The target was the bacterial small ribosomal subunit protein uS17.

Target sequence: MKEGQQHRREWYGNVVSNKMNKTVVVAVERSVIHPIYKKVLRRVTKLKAHDEGNVCKVGDRVQLSETRPISKDKHWRVVRVMVKGQPEK

Starting nanobody, numbered sequentially along the chain: QWQLVESGGGLVQAGGSLRLSCTASGFTVEYLPMGWYRQTAGNEREWVAFIYTSGTAYYADSVKGRFTISRDNAKNTVYLQMNSLKPEDTAVYYCAADNTARGGRSWGQGTPVTVSS

Structure prediction before any mutation:
Amino acid sequence: MKEGQQHRREWYGNVVSNKMNKTVVVAVERSVIHPIYKKVLRRVTKLKAHDEGNVCKVGDRVQLSETRPISKDKHWRVVRVMVKGQPEK
Amino acid sequence: QWQLVESGGGLVQAGGSLRLSCTASGFTVEYLPMGWYRQTAGNEREWVAFIYTSGTAYYADSVKGRFTISRDNAKNTVYLQMNSLKPEDTAVYYCAADNTARGGRSWGQGTPVTVSS
């Protein structure tokens, strides 16, 4: 298949909570269009994301991918920890 | 090239206040998530605060109610106002900028803060 396949949504965000087993809360900033005023708004959305290995720490920057619902409010999975809360070295 | 320069660190007594500054060059702070981290000797760098382009801020539990992150877009500068300082806040404080498109993070060189009892 070359074209017409649905793109899986990916977002980058910062882990703001990791207090739940295999679940992190990730803050993602995105642009949305106000349905009435037709202007671009920037919003921060907190998403619950699955962290199978419990590897995310608060402050990590992570890549998220949309997935089939794991629970009613968990439709995201941590694909990769891009930058830990520690310096690159 | 992106640069972040922290300033405002120093020695302060417990209960005191200090404001850290992070001035950016090579990019505009208004358009990227910005954050503060801190590190004590022999430990991992700990997240302190983020501010997003919307102005929404998040804080680590250990600093909520005491620290405030803000920015001045005209000066291309992000601040960390630290009130009610405790000896455990002693650390080198680092400013960071997150590249939303690539997931990368740029760091400053750090500014030391010492809180004496």

All structures and changes in binding described here were computed, not measured.

## Variant 1: Y58M/D98N/R105K

The binder changes Y58M/D98N/R105K weakened predicted binding relative to the starting design. Y58, in CDR2, had rested against target V16, A27, V44 and K46. In CDR3, D98 had formed a hydrogen bond with target N14 and a salt bridge with target R61, while R105 had bonded to the target backbone at G59. The variant could not be placed reliably, and the costs of losing a ring, a negative charge and a guanidinium group could not be separated.

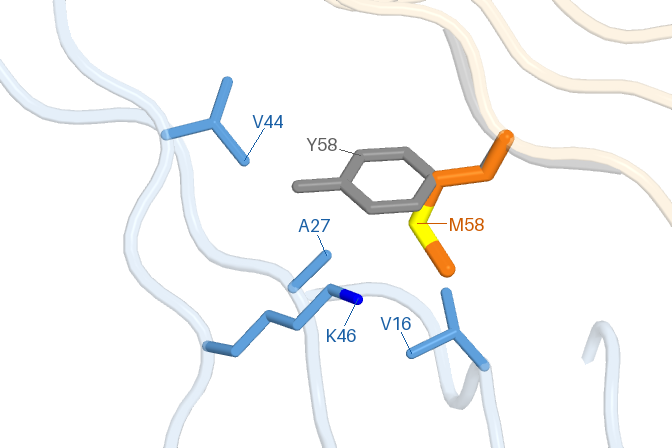
Y58M is shown with the old side chain in gray, the new one in orange, and target V16, A27, V44 and K46 in blue. The close-ups each come from a single predicted structure, whose polar contacts are dashed; the text goes by what most predictions agree on, which may be fewer bonds.

## Variant 2: F50K

With F50K, predicted affinity was lower than for the starting design. The CDR2 phenylalanine had lain against target N14 and G59, and no dependable arrangement emerged for the lysine. A flexible, charged chain was probably a poor substitute for a flat ring there, especially near the positive target R61.

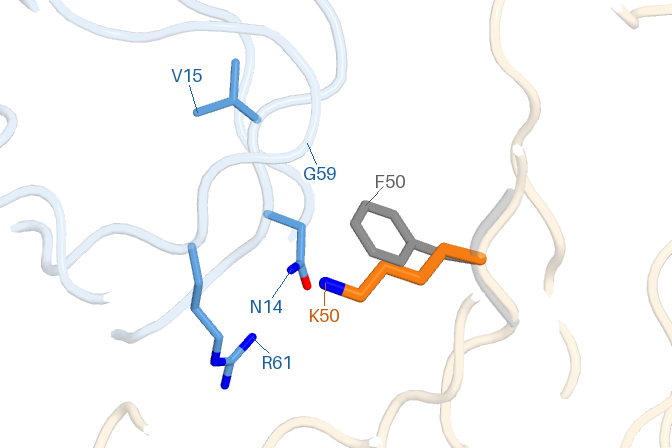
F50K is overlaid on the earlier complex beside target N14, V15, G59 and R61.

## Variant 3: R105N

R105N on its own gave weaker predicted binding. The arginine had hydrogen-bonded to the backbone of target G59 and leaned against target V83. Asparagine can also donate hydrogen bonds, but it is much shorter and may have lacked the reach, although its position remained uncertain.

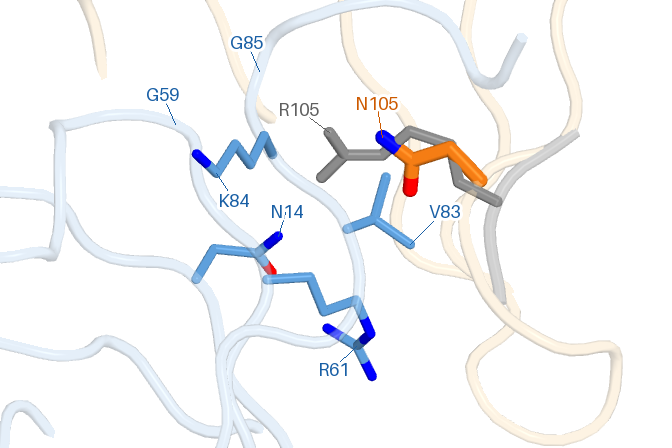
R105N is superimposed on the earlier complex near target G59, R61 and V83.

## Variant 4: N99D/T100L/A101L

Predicted affinity fell with N99D/T100L/A101L. The original CDR3 residues had only grazed target Y12 and R61, and the variant yielded no trustworthy complex. Such marginal contacts did not explain the loss, which may have involved the shape of the loop.

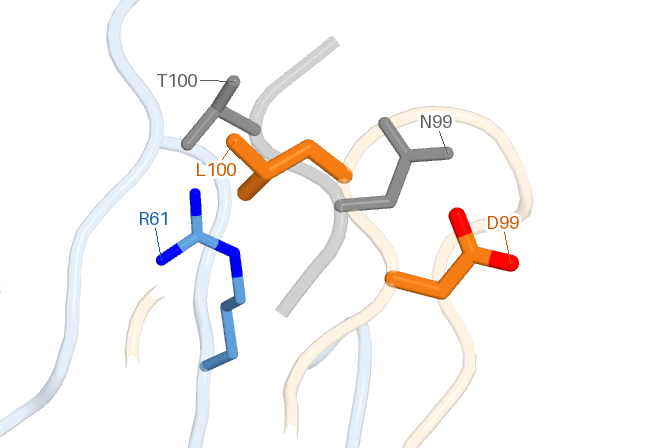
T100L and N99D appear with target R61.

## Variant 5: Y58H

Y58H weakened predicted binding, leaving the starting sequence as the best design so far. The tyrosine had covered a largely nonpolar patch formed by target V16, A27, V44 and K46. Histidine's contacts could not be established, but its smaller, more polar ring presumably suited that surface less well.

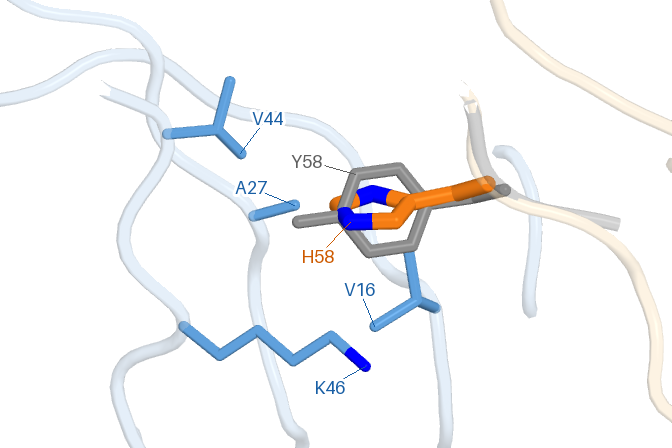
Y58H is shown among target V16, A27, V44 and K46.

## Variant 6: Y31N/T53S

Y31N/T53S strengthened predicted binding and became the best design so far. In CDR1, Y31 had only brushed target R42, and N31 made no lasting contact. In CDR2, S53 kept the backbone and side-chain hydrogen bonds that threonine had made to target E29, with less close packing there, and still lay against target R42. Binder Y52 also settled against target N14. Removing threonine's methyl group may have eased the fit of the loop, but neither change was tested alone.

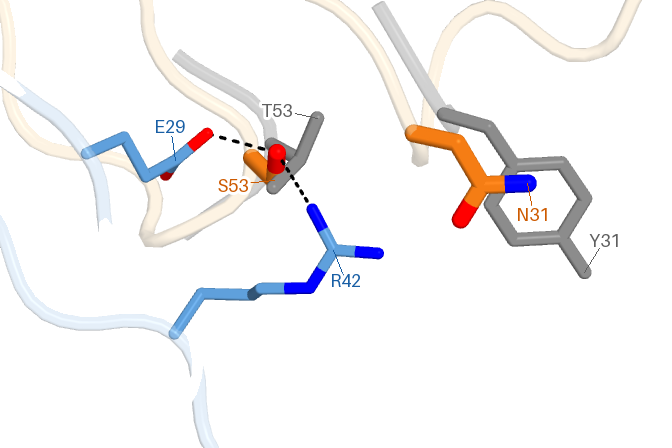
T53S and Y31N are drawn with target E29 and R42.

## Variant 7: Y52V/G103Q

Predicted binding was far weaker when Y52V/G103Q was added to variant 6. Y52 had spanned target N14, A27, E29 and V44, hydrogen-bonding to N14 and the A27 backbone, whereas binder G103 had merely skimmed the surface. No reliable complex was obtained. A short, branched valine could hardly cover the same area as the ring, though replacing a flexible glycine may also have strained CDR3.

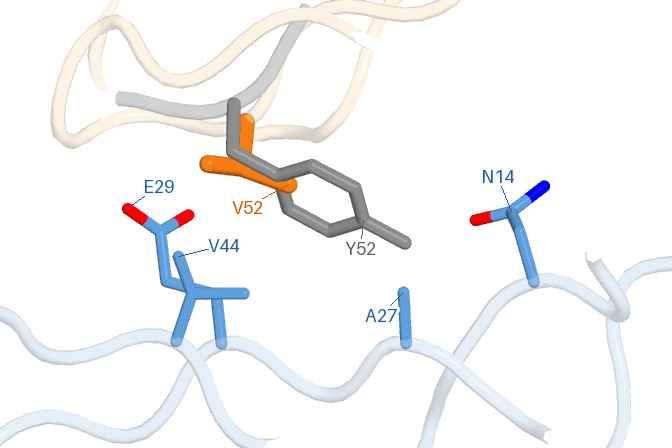
Y52V appears beside target N14, A27, E29 and V44.

## Variant 8: S54F/R105N

S54F/R105N lowered predicted affinity sharply. S54 had sat against target R42, with its backbone hydrogen-bonded to target E29. The variant's placement was uncertain, but R105N had already been unfavorable alone, and a bulky phenylalanine may have added crowding in CDR2.

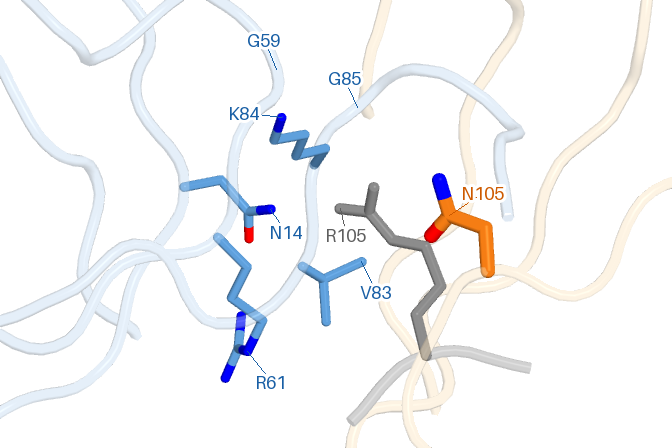
R105N is shown near target N14, G59, R61 and V83.

## Variant 9: N31S/S54L

Much weaker predicted binding followed N31S/S54L. Because N31 had no persistent contact to lose, the likelier cause was the leucine, which might have disturbed the close approach of binder position 54 to target E29 and R42. This remained an inference, since the changes came together and the new contacts were unresolved.

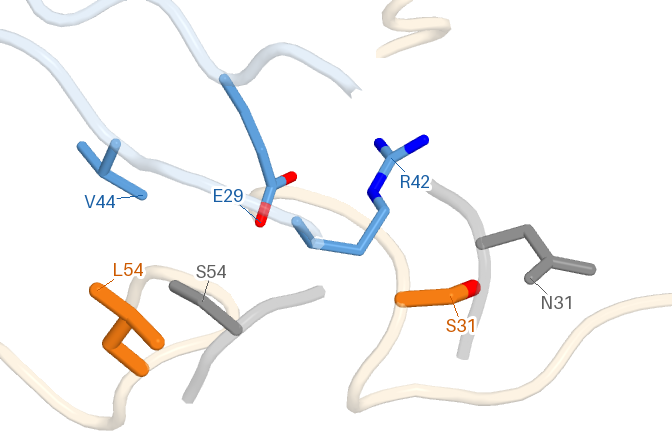
S54L and N31S are pictured with target E29, R42 and V44.

## Variant 10: Y52K/Y58I/R105M

For Y52K/Y58I/R105M, predicted affinity was far lower than for variant 6. The changes removed the aromatic rings lying over target A27 and V44, along with the arginine group that bonded to target G59. No convincing binding geometry remained. Any of these losses could have mattered, as could bringing a charged lysine to a partly nonpolar surface.

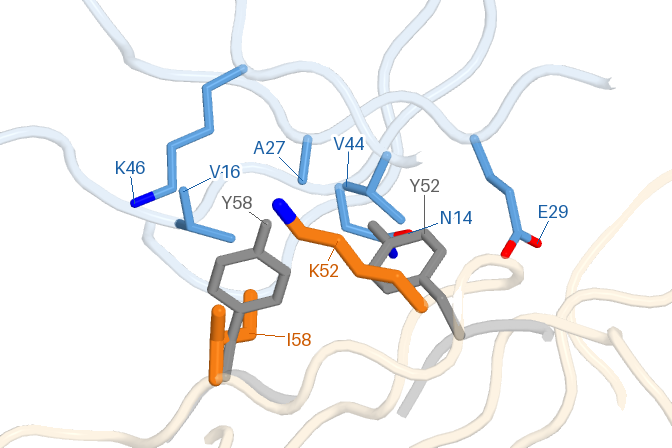
Y52K and Y58I are overlaid on the earlier complex with target N14, V16, A27, E29, V44 and K46.

## Variant 11: E30R/Y52F/Y58F

E30R/Y52F/Y58F raised predicted affinity and replaced variant 6 as the best design so far. F52 gave up the tyrosine's hydrogen bonds but still covered target N14, A27, E29 and V44, and F58 retained the contacts of Y58. In the binder framework, Y37 gained packing against target G59, and W107 against target G85.

The rings therefore seemed more important than their hydroxyls. A buried hydroxyl must shed its water, and a hydrogen bond does not always repay that cost. Binder position 30 had no steady contact before or after, but its charge reversal could also have contributed.

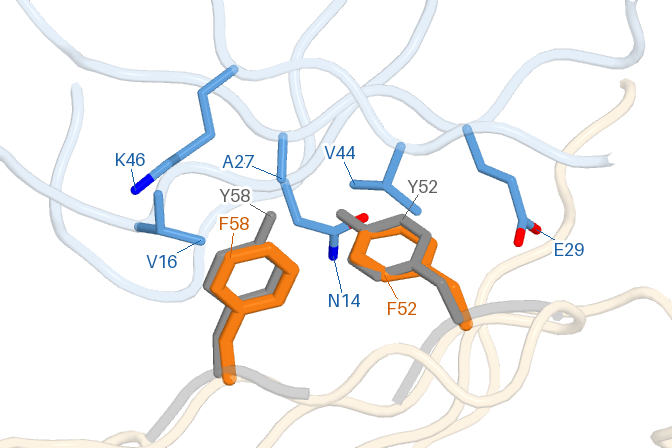
Y52F and Y58F are shown against target N14, V16, A27, E29, V44 and K46.

## Variant 12: R102L

R102L left predicted binding about the same and was not kept. Neither arginine nor leucine at this CDR3 position engaged the target consistently, which fitted the tolerance of such different chemistry. Binder R45 gained packing against target Q86 without evident benefit.

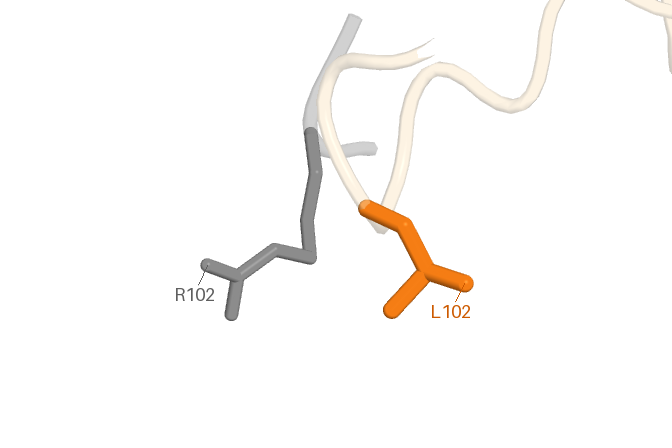
R102L is shown with the old binder overlaid on the new complex and no target residue close enough to draw.

## Variant 13: F52L

The single change F52L made predicted binding weaker. Leucine still touched target E29 and V44 but no longer reached N14 or A27, and binder Y37 lost its packing against target G59. Hydrophobic character alone was apparently insufficient at a position that used the full breadth of a ring.

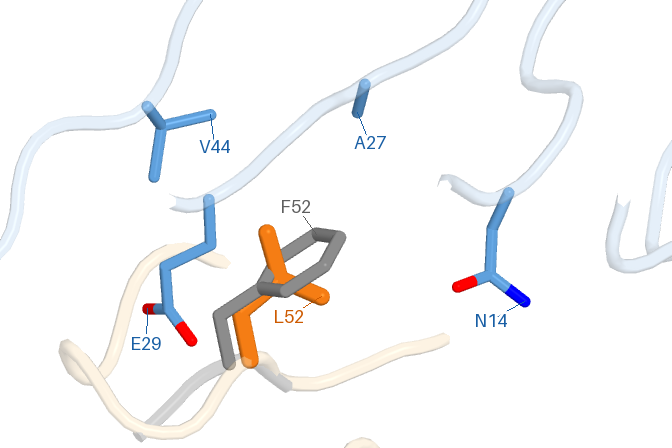
F52L is drawn beside target N14, A27, E29 and V44.

## Variant 14: F52H/S54Y/N99D

Predicted affinity dropped steeply with F52H/S54Y/N99D. The complex could not be modelled with confidence, but the CDR2 changes echoed earlier ones: a smaller side chain replaced the ring over target A27 and V44, and a large one replaced the serine beside target E29 and R42. Binder N99 had made no stable contact, although an indirect effect of the new charge could not be excluded.

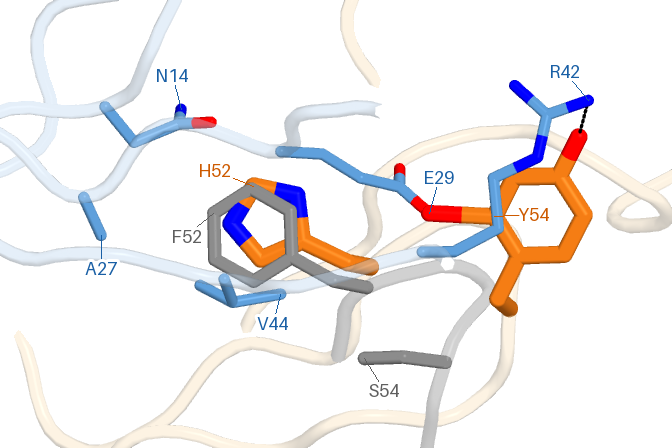
F52H and S54Y appear with target N14, A27, E29, R42 and V44.

## Variant 15: A101D

With A101D, predicted affinity was essentially unchanged, and variant 11 remained the best design so far. Neither residue held a contact with the target, so the added carboxylate could probably stay in water at little cost.

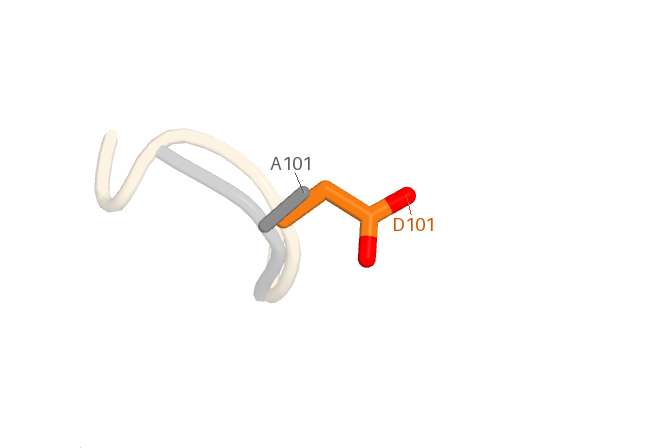
A101D is shown with no target residue near enough to be drawn.

## Variant 16: R102G/R105L

R102G/R105L gave far weaker predicted binding. Leucine could not reproduce the hydrogen bond from R105 to the target G59 backbone and made only glancing contact with target V83 and K84. Binder F50 exchanged contact with target G59 for V16, and binder F52 lost target N14. A regained salt bridge between binder D98 and target R61 did not compensate. Losing R105 was the likelier cause, given variant 3, though glycine at the noncontacting position 102 may have loosened the loop.

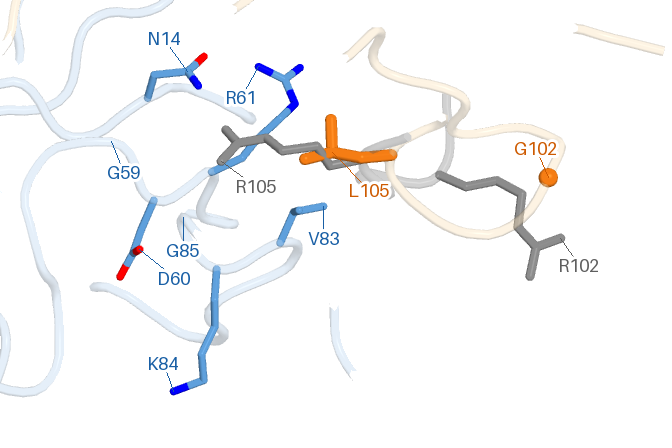
R105L and R102G are pictured with target G59, R61, V83 and K84.

## Variant 17: R30S/F52Y/S53T

Predicted affinity was lower for R30S/F52Y/S53T. The restored Y52 hydrogen-bonded to the target backbone at N14 and A27 but lost the ring's packing against N14. T53 preserved serine's bonds to target E29 and R42, S30 made no steady contact, and binder Y37 lost contact with target G85. Extra hydrogen bonding thus did not ensure stronger predicted binding, although no single change could be blamed.

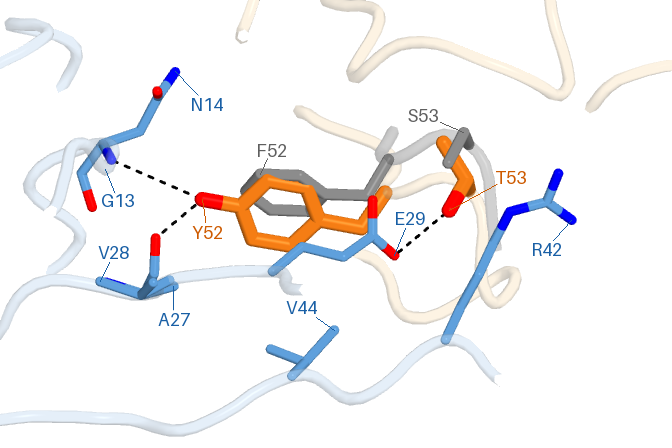
F52Y and S53T are shown near target N14, A27, E29, R42 and V44.

## Variant 18: P33Y/S53H/D98Y

P33Y/S53H/D98Y weakened predicted binding. Both new tyrosines lay against target R61, and Y98 bonded to the target G59 backbone in place of aspartate's bond to target N14. H53 still hydrogen-bonded to target E29 and R42, but its backbone bond to E29 was gone. Binder T100 and R105 gained contacts, while framework Y37 lost packing against target G59 and G85, and framework R45 lost its bond to target Q86. The larger side chains may have gained their contacts by shifting the binder out of its earlier fit.

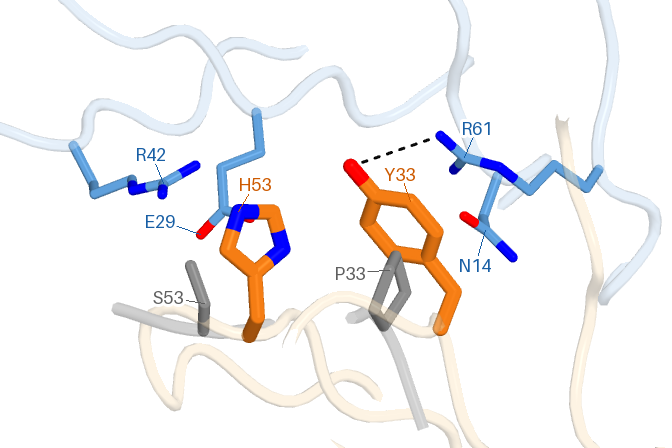
S53H and P33Y appear with target N14, E29, R42 and R61.

## Variant 19: S54A

S54A gave stronger predicted binding than variant 11 and was kept. Alanine preserved the backbone hydrogen bond to target E29 and the contact with target R42, while giving up a side-chain bond that serine had made to E29. No new contact explained the gain. The hydroxyl may have cost more to desolvate than it returned, and a methyl group was presumably small enough to avoid crowding.

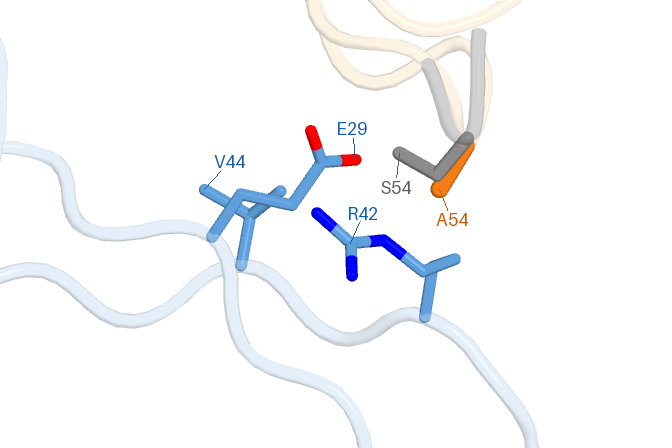
S54A is drawn beside target E29, R42 and V44.

## The resulting design

Variant 19 was the best design overall, carrying E30R/Y31N/Y52F/T53S/S54A/Y58F. Its predicted binding was far stronger than that of the starting nanobody, and its interface was modelled with moderate confidence.

Final sequence: QWQLVESGGGLVQAGGSLRLSCTASGFTVRNLPMGWYRQTAGNEREWVAFIFSAGTAFYADSVKGRFTISRDNAKNTVYLQMNSLKPEDTAVYYCAADNTARGGRSWGQGTPVTVSS

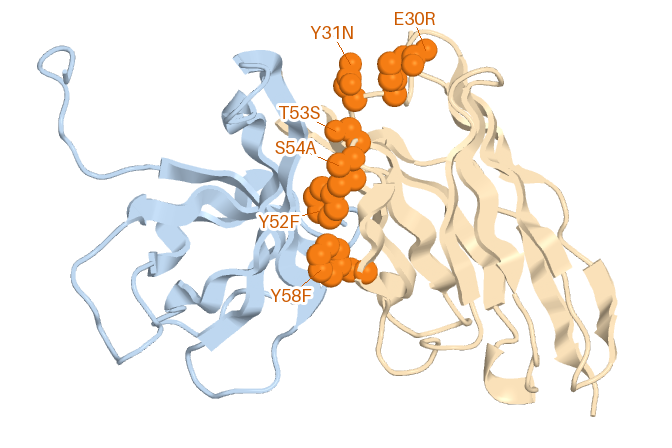
The whole final complex is shown with the target in pale blue, the binder in pale orange and the side chains that differ from the start as orange spheres.

## What the predictions favored

The predictions favored broad aromatic rings at binder positions 50, 52 and 58, covering the target surface around N14, V16, A27 and V44. Phenylalanine filled all three in the best design, although its advantage over tyrosine at 52 and 58 was never isolated. Beside them, small residues were preferred, with serine at 53 and alanine at 54 presenting their backbones to target E29.

In CDR3, arginine at 105 was favored, apparently for its reach to target G59 and V83. Binder D98 remained against target N14 and R61 but was never varied alone. Framework residues Y37, R45, W47 and W107 extended the interface, with salt bridges from binder E44 to target K57 and from binder D61 to target K19, though none of these was varied. Binder positions 101 and 102 each tolerated a very different side chain.

The predictions argued against smaller or charged replacements for the CDR2 rings, against shortening R105 and, from combined changes only, against bulk at binder positions 53 and 54. Preserving aromatic coverage and the backbone hydrogen bonds to target E29 appeared to matter more than adding hydroxyl groups or larger side chains.